# Minibinder mutations against an RCC1 domain-containing protein

The target is an RCC1 domain-containing protein from Actinomycetes.

Target sequence: MLASSSVLAAGRRHSVARRWGGTVLAAGNTAAAECRVEGWEDVVAVAAGNVHTATNTGRSHTVGLRSDGTVLATGWNGDGQCDVAGWRGITAVAAGWRRTLGLLASGRVLGPV

Starting binder: MKKKLPARIIKAVADEENGKATIDVDLGNGKIASKTLTKKEYEKFFKKFMKAAKKEAKEGDPDANWIPLNVKDKDGKEHDVKVNPFSKKDD

Co-folded model of the target and the binder:
Amino acid sequence: MLASSSVLAAGRRHSVARRWGGTVLAAGNTAAAECRVEGWEDVVAVAAGNVHTATNTGRSHTVGLRSDGTVLATGWNGDGQCDVAGWRGITAVAAGWRRTLGLLASGRVLGPV
Amino acid sequence: MKKKLPARIIKAVADEENGKATIDVDLGNGKIASKTLTKKEYEKFFKKFMKAAKKEAKEGDPDANWIPLNVKDKDGKEHDVKVNPFSKKDD
């Protein structure tokens, strides 16, 4: 199943929404800086990394796909899930528990660095 | 007072060229329903969504932070649902 692009993401502890025009707002837990999305521009899709409430690890993150195929991320990075600055040619993004995935037009999936 | 069905947002896809955004929700059994909004309607929904997220983060009152939405399934049947800015299930 391929990840779908979305302009809204409802995470367990934070929420992310893309405004018309490509800016982003986030609200909720901030302990890992997962809501620091000020200055994000030209975003076409967003994703939110969920955490399991029983573990309450504070390992949330936020991902944004830009129209030029680059990716932005903020939040907990102890597993490298925000190390996306070198990604290019990305057509879709997904975020899960401690993971970020990016889809290339070829169908190849980029994952944790 | 009519009860609204809790539904989970699956995705929202914007079609900026045509000024529309479509929100897909899961009605609870994998049955999908959708609402297509104009740009103006999406901006109003966006504001409600983010206001609810800020309130949920601060207060933690789940019944105060649900957003009503009328959605239509593939059979054309309408459903009055409510959606939450935070996931209420562990993923």

Nothing here is measured in a lab: every structure and outcome is a computed prediction.

## Design 1: A12V

Computationally, the binder carrying A12V binds better than the starting design. Position 12, on the binder's first strand, keeps its backbone hydrogen bonds to target S6 and V7. Alanine packs only against target L8, while valine also reaches V7. A branched, strand-friendly side chain probably fills this hydrophobic spot better. A12V is carried forward.

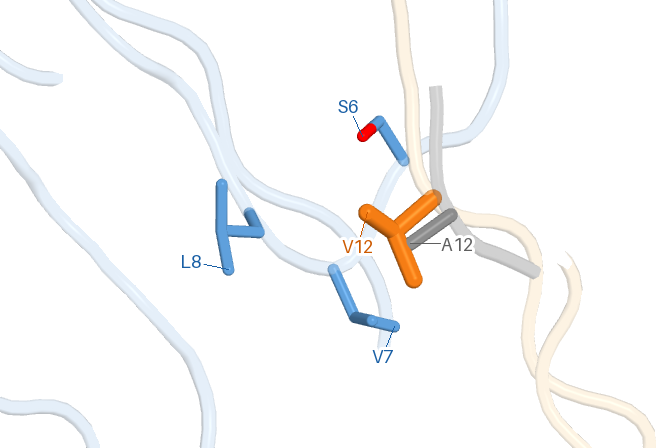
A12V beside target S6, V7 and L8, with the old side chain gray, the new one orange and target residues blue. In every panel, a dashed line is a polar contact in that particular model; the text goes by what most predictions agree on, which may be fewer bonds.

## Design 2: K39F

The K39F binder is predicted to underperform the running best. Both side chains lie against target W20 from the binder's first helix, but binder F45 loses target L8 and binder F46 loses target R18. Pairing two aromatics apparently does not make up for those losses or the missing charge.

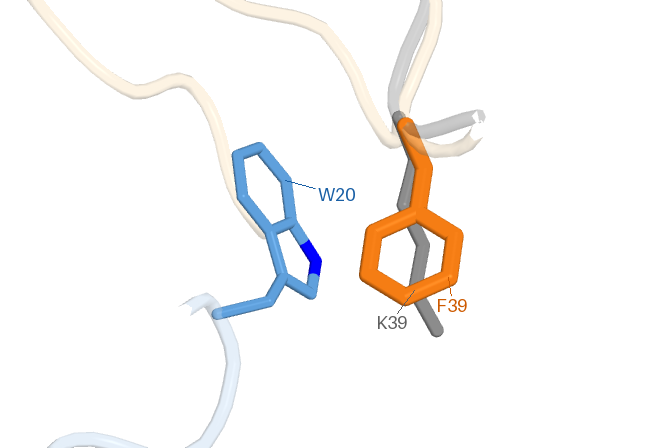
K39F next to target W20.

## Design 3: F49I

Calculations indicate that F49I disfavors complex formation. The phenylalanine on the binder helix spans target L8 and S15, whereas isoleucine reaches only L8. Binder M50 picks up S15, but that seems a poor substitute for one ring bridging both.

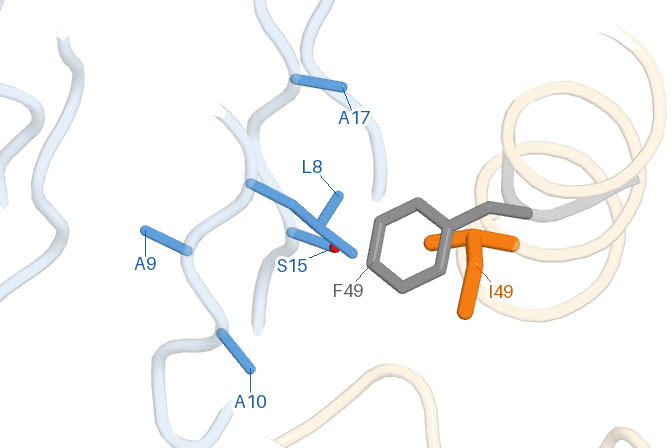
F49I among target L8, A10, S15 and A17.

## Design 4: F49M

The F49M variant's predicted engagement with the target fades sharply. The model cannot place this binder reliably, so there are no new contacts to read. Taken with F49I, this suggests that the site between target L8 and S15 needs the broad, rigid ring as well as hydrophobicity.

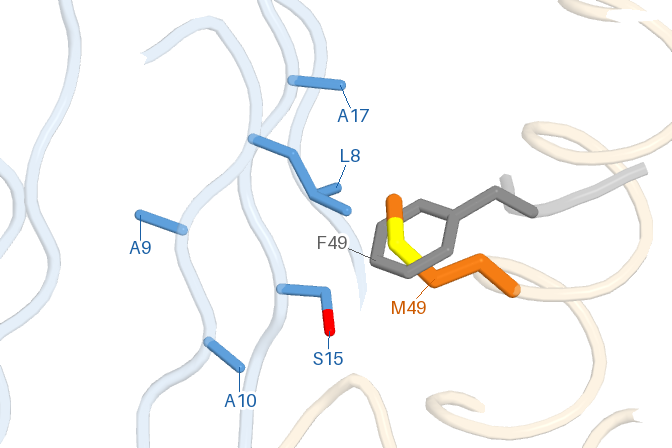
F49M with target L8, A10, S15 and A17.

## Design 5: F46L/K54R

Per the model, F46L/K54R probably boosts affinity. On the binder helix, L46 keeps target A17, R19 and L25 but gives up R18, while nearby binder M50 gains target V16 and A17 and loses A27. Position 54 only grazes target A27 as either residue. The smaller leucine may let the helix settle differently, but neither mutation is tested alone. Both are carried forward.

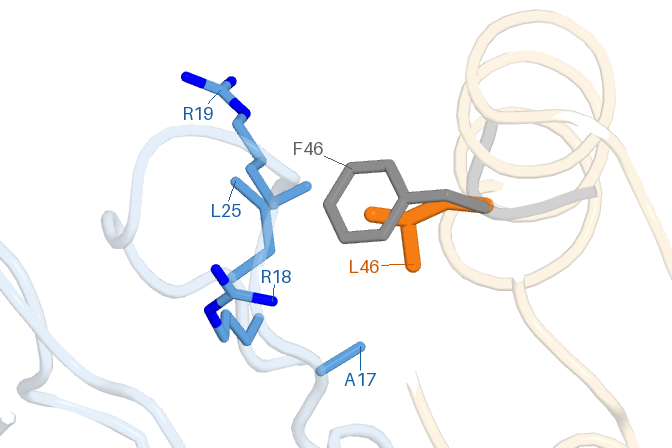
F46L against target A17, R18, R19 and L25.

## Design 6: M50I

In the computed complex, M50I binds comparably to the running best. Isoleucine retains target A17, L25 and A26 but drops V16, while binder F49 gains target A10. This helix position seems to accept either hydrophobic residue, and M50 stays.

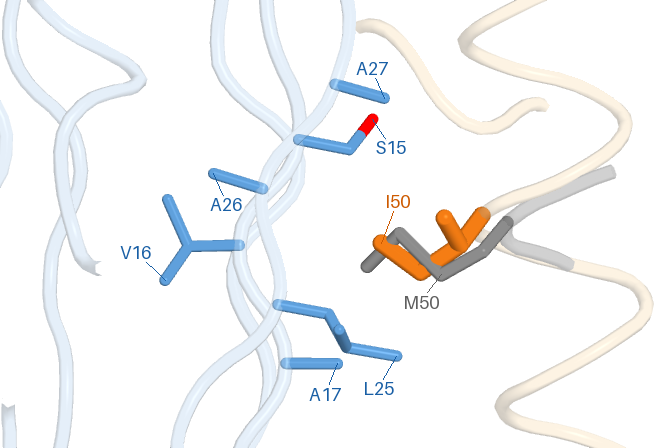
M50I facing target V16, A17, L25 and A26.

## Design 7: I67V

The I67V binder matches the running best in predicted binding. Neither residue, on the binder's fourth strand, makes lasting contact with the target, which likely explains why removing one carbon matters so little. The mutation is not kept.

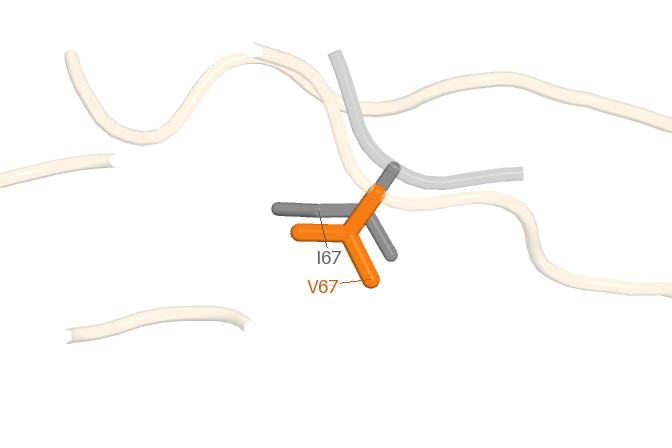
I67V, with no target residue near enough to draw.

## Design 8: M50I/P85A

By calculation, M50I/P85A is neutral toward complex formation. Binder I50 again loses target V16. Loop position 85 hydrogen-bonds to target S15 through its backbone, which alanine can do just as proline does. Neither mutation is retained.

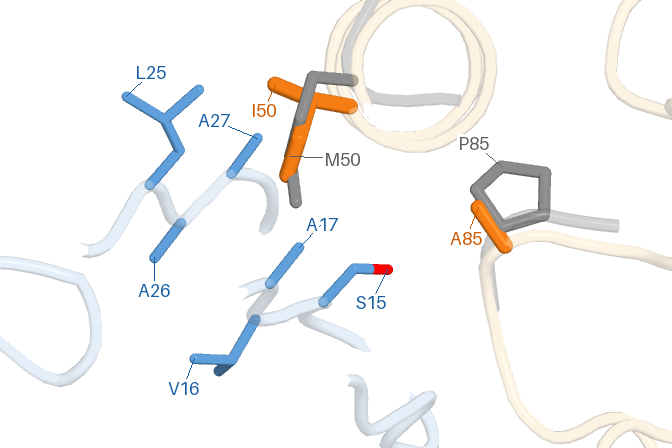
M50I/P85A with target S15, V16, A17, L25 and A26.

## Design 9: K11H/F45P

With K11H/F45P, modelled engagement falls steeply. Beforehand, binder K11 only brushes target S4 and S6, and binder F45 brushes L8; afterward, no dependable complex emerges. Proline lacks the backbone NH that a helix relies on, so it could distort the binding helix, although its effect cannot be separated from that of K11H.

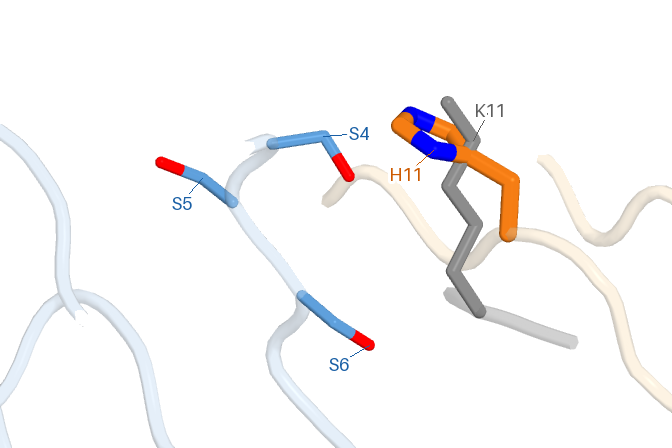
K11H laid onto the earlier design's pose, near target S4, S5 and S6.

## Design 10: G19Q/K20E

The model suggests that G19Q/K20E leaves affinity unchanged. On the binder's second strand, Q19 now rests against target W20, while E20 stays as peripheral as the lysine. Binder A14 loses target V7, possibly offsetting the gain. The running best stands.

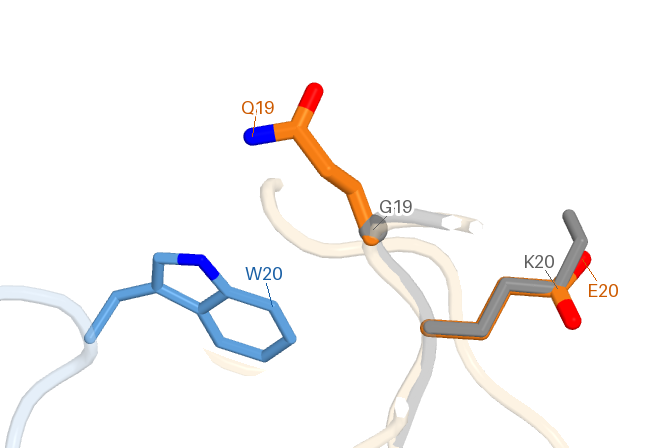
G19Q/K20E near target W20.

## Design 11: K20I/D91Y

Computed binding for K20I/D91Y is on par with the running best. Binder I20 still only skims target W20, and the C-terminal residue finds no stable partner as aspartate or tyrosine. The added hydrophobic surface seems to have little to pack against, and neither mutation is kept.

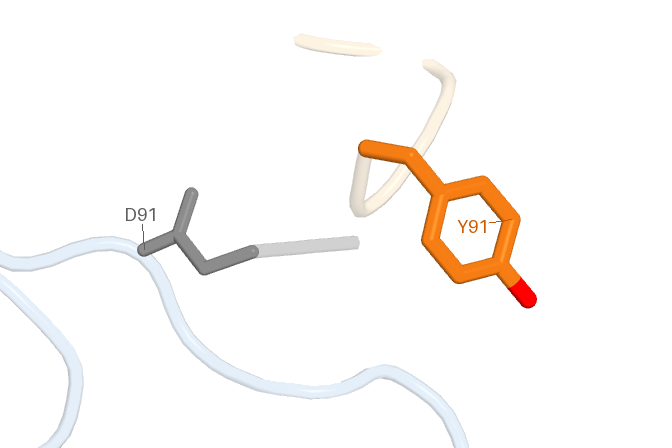
D91Y, with the old binder laid onto the new pose and no target residue close enough to draw.

## Design 12: V12L

The V12L binder falls short of the running best in predicted binding. Leucine preserves the backbone bonds to target S6 and V7 and the packing against V7 and L8, so the contacts do not explain the drop. Valine's stronger preference for strands is one possible reason it beats both leucine and alanine.

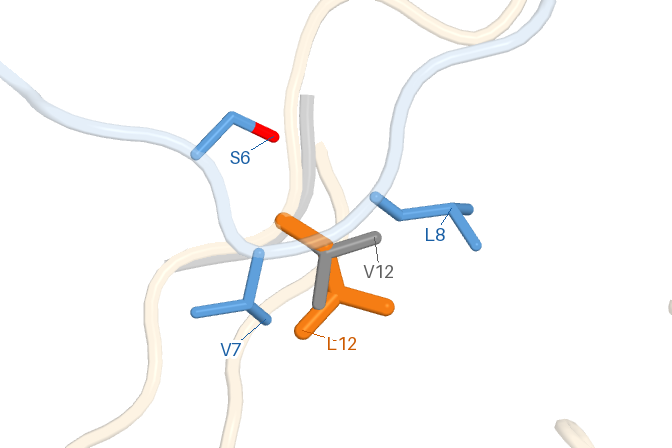
V12L alongside target S6, V7 and L8.

## Design 13: S87A

Calculations show no real effect of S87A on complex formation. This binder loop residue keeps its backbone-to-backbone hydrogen bond with target G11, and alanine adds a contact with target R12. The hydroxyl looks dispensable, but S87 stays.

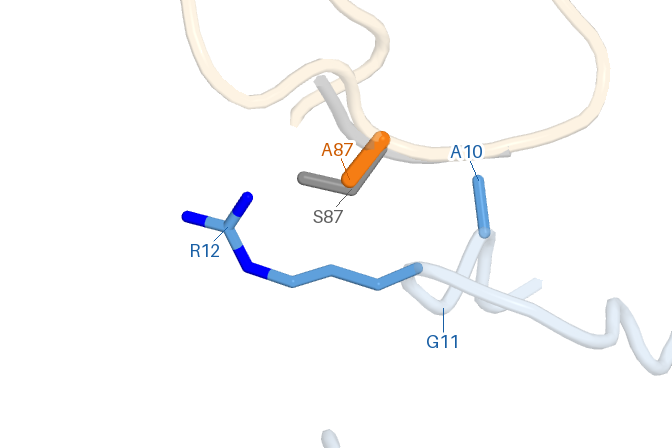
S87A by target A10, G11 and R12.

## Design 14: P85T

The P85T variant's engagement is expected to hold steady. Like proline and alanine, threonine bonds to target S15 through its backbone. A salt bridge appears between binder E43 and target R19 while some packing is lost elsewhere, and the mutation is not adopted.

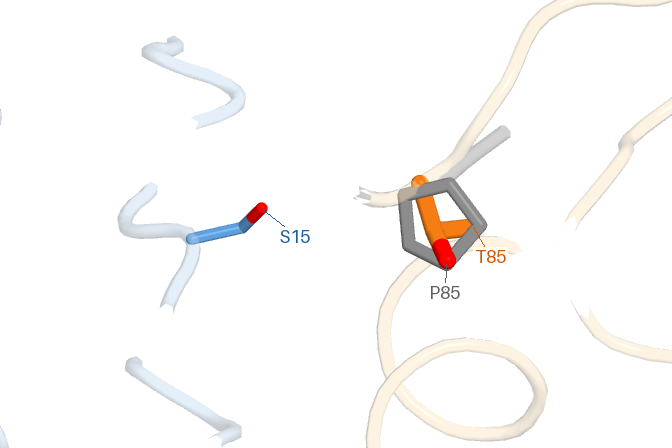
P85T beside target S15.

## Design 15: N84D

According to the model, N84D probably raises affinity. The asparagine on the binder's fifth strand hardly reaches target A10, and aspartate has no consistent partner, so direct contacts offer no explanation. A negative charge might suit target R12 and R13, which the adjoining binder loop touches, but that is conjecture. N84D is carried forward.

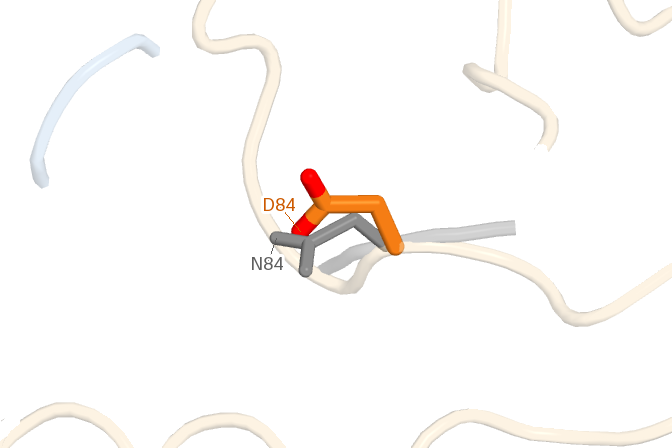
N84D, with no target residue within drawing distance.

## Design 16: A14E/A53M

Computationally, A14E/A53M binds far worse than the running best, with no trustworthy placement on the target. Binder A14 sits against target W20, and A53 on the helix lies at the edge of target A27. Burying a charge at 14 or crowding 53 could each be responsible.

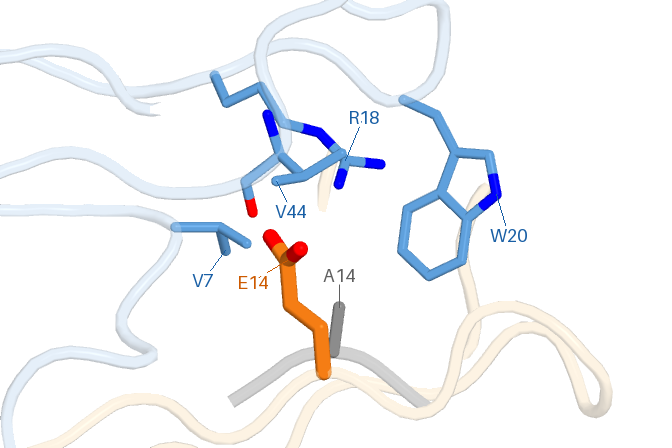
A14E laid onto the earlier design's pose, with target V7, R18, W20 and V44.

## Design 17: M50I

Now combined with N84D, M50I matches the running best in modelled binding. Isoleucine trades target V16 for S15 and keeps A17, L25 and A26. This again looks like an even exchange of packing, and M50 remains.

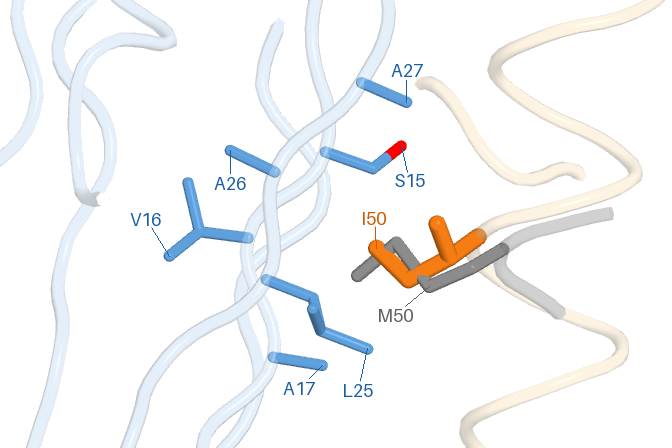
M50I with target S15, V16, A17, L25 and A26.

## Design 18: I9M/A53W

Calculations indicate that I9M/A53W strongly disfavors complex formation. On the binder's first strand, M9 keeps target L8, while W53 spreads across target R13, H14, S15 and A27. However, binder L46, F49 and M50 lose target L25, S15 and V16, respectively. The tryptophan may prop the helix away from its usual seat, though I9M could also contribute.

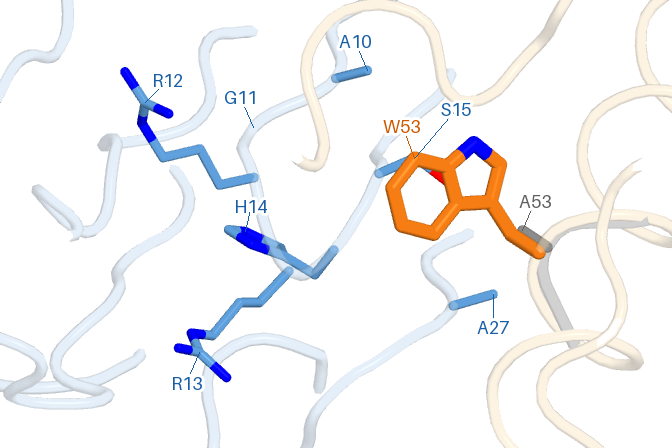
A53W among target R13, H14, S15 and A27.

## Design 19: I9F/A14Y

Predicted engagement weakens with I9F/A14Y. On the binder's first strand, F9 adds target A10 to L8, and Y14 reaches beyond target W20 to V7, R18 and R19. Y14 also hydrogen-bonds to the R18 backbone, while binder Y42 loses that bond and its V7 contact, and binder E43 loses its bond to W20. The new tyrosine may displace useful interactions, but the two mutations are not tested separately.

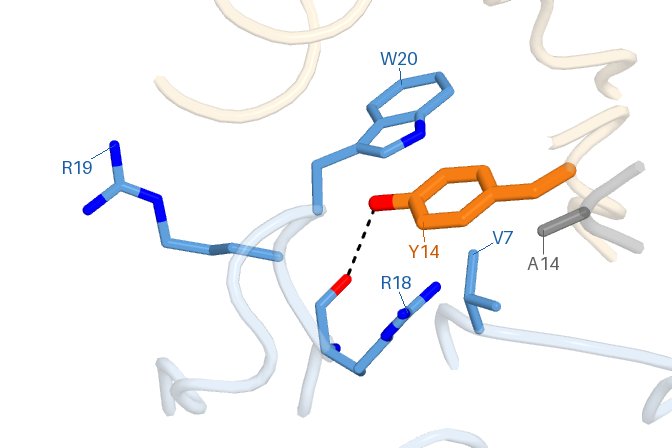
A14Y against target V7, R18, R19 and W20.

## The overall best: A12V/F46L/K54R/N84D

Design 15 is the overall best, with a confidently modelled interface and far better predicted binding than the start.

Final binder: MKKKLPARIIKVVADEENGKATIDVDLGNGKIASKTLTKKEYEKFLKKFMKAARKEAKEGDPDANWIPLNVKDKDGKEHDVKVDPFSKKDD

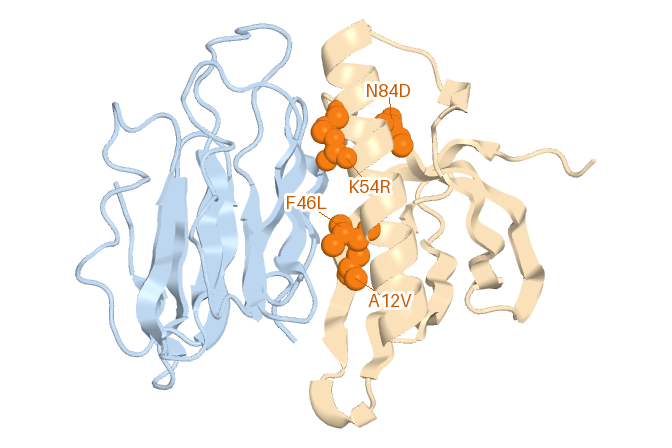
The final complex, with the target pale blue, the binder pale orange and side chains that differ from the start as orange spheres.

## What this target wants from a binder

The predictions favor a binder strand hydrogen-bonded to target S6 and V7, with valine at 12 covering V7 and L8. Beside it, the binder helix supplies hydrophobic packing: Y42 against target V7 and W20, phenylalanine at 49 bridging L8 and S15, and methionine or isoleucine at 50 over A17, L25 and A26. Binder L46 is favored together with R54, and lysine is preferred over phenylalanine at 39.

In the binder loop, F86 lies across target R12 through S15. Positions 85 and 87 bond through their backbones and tolerate the small replacements tried, while aspartate is favored at 84 despite having no steady contact.

The predictions argue against replacing the F49 ring or lengthening V12. Less certainly, because the mutations come in pairs, they disfavor proline at helix position 45, charge or bulk at 14, and bulk at 53. Extra contacts from a large side chain appear to be a poor trade when its neighbors lose theirs.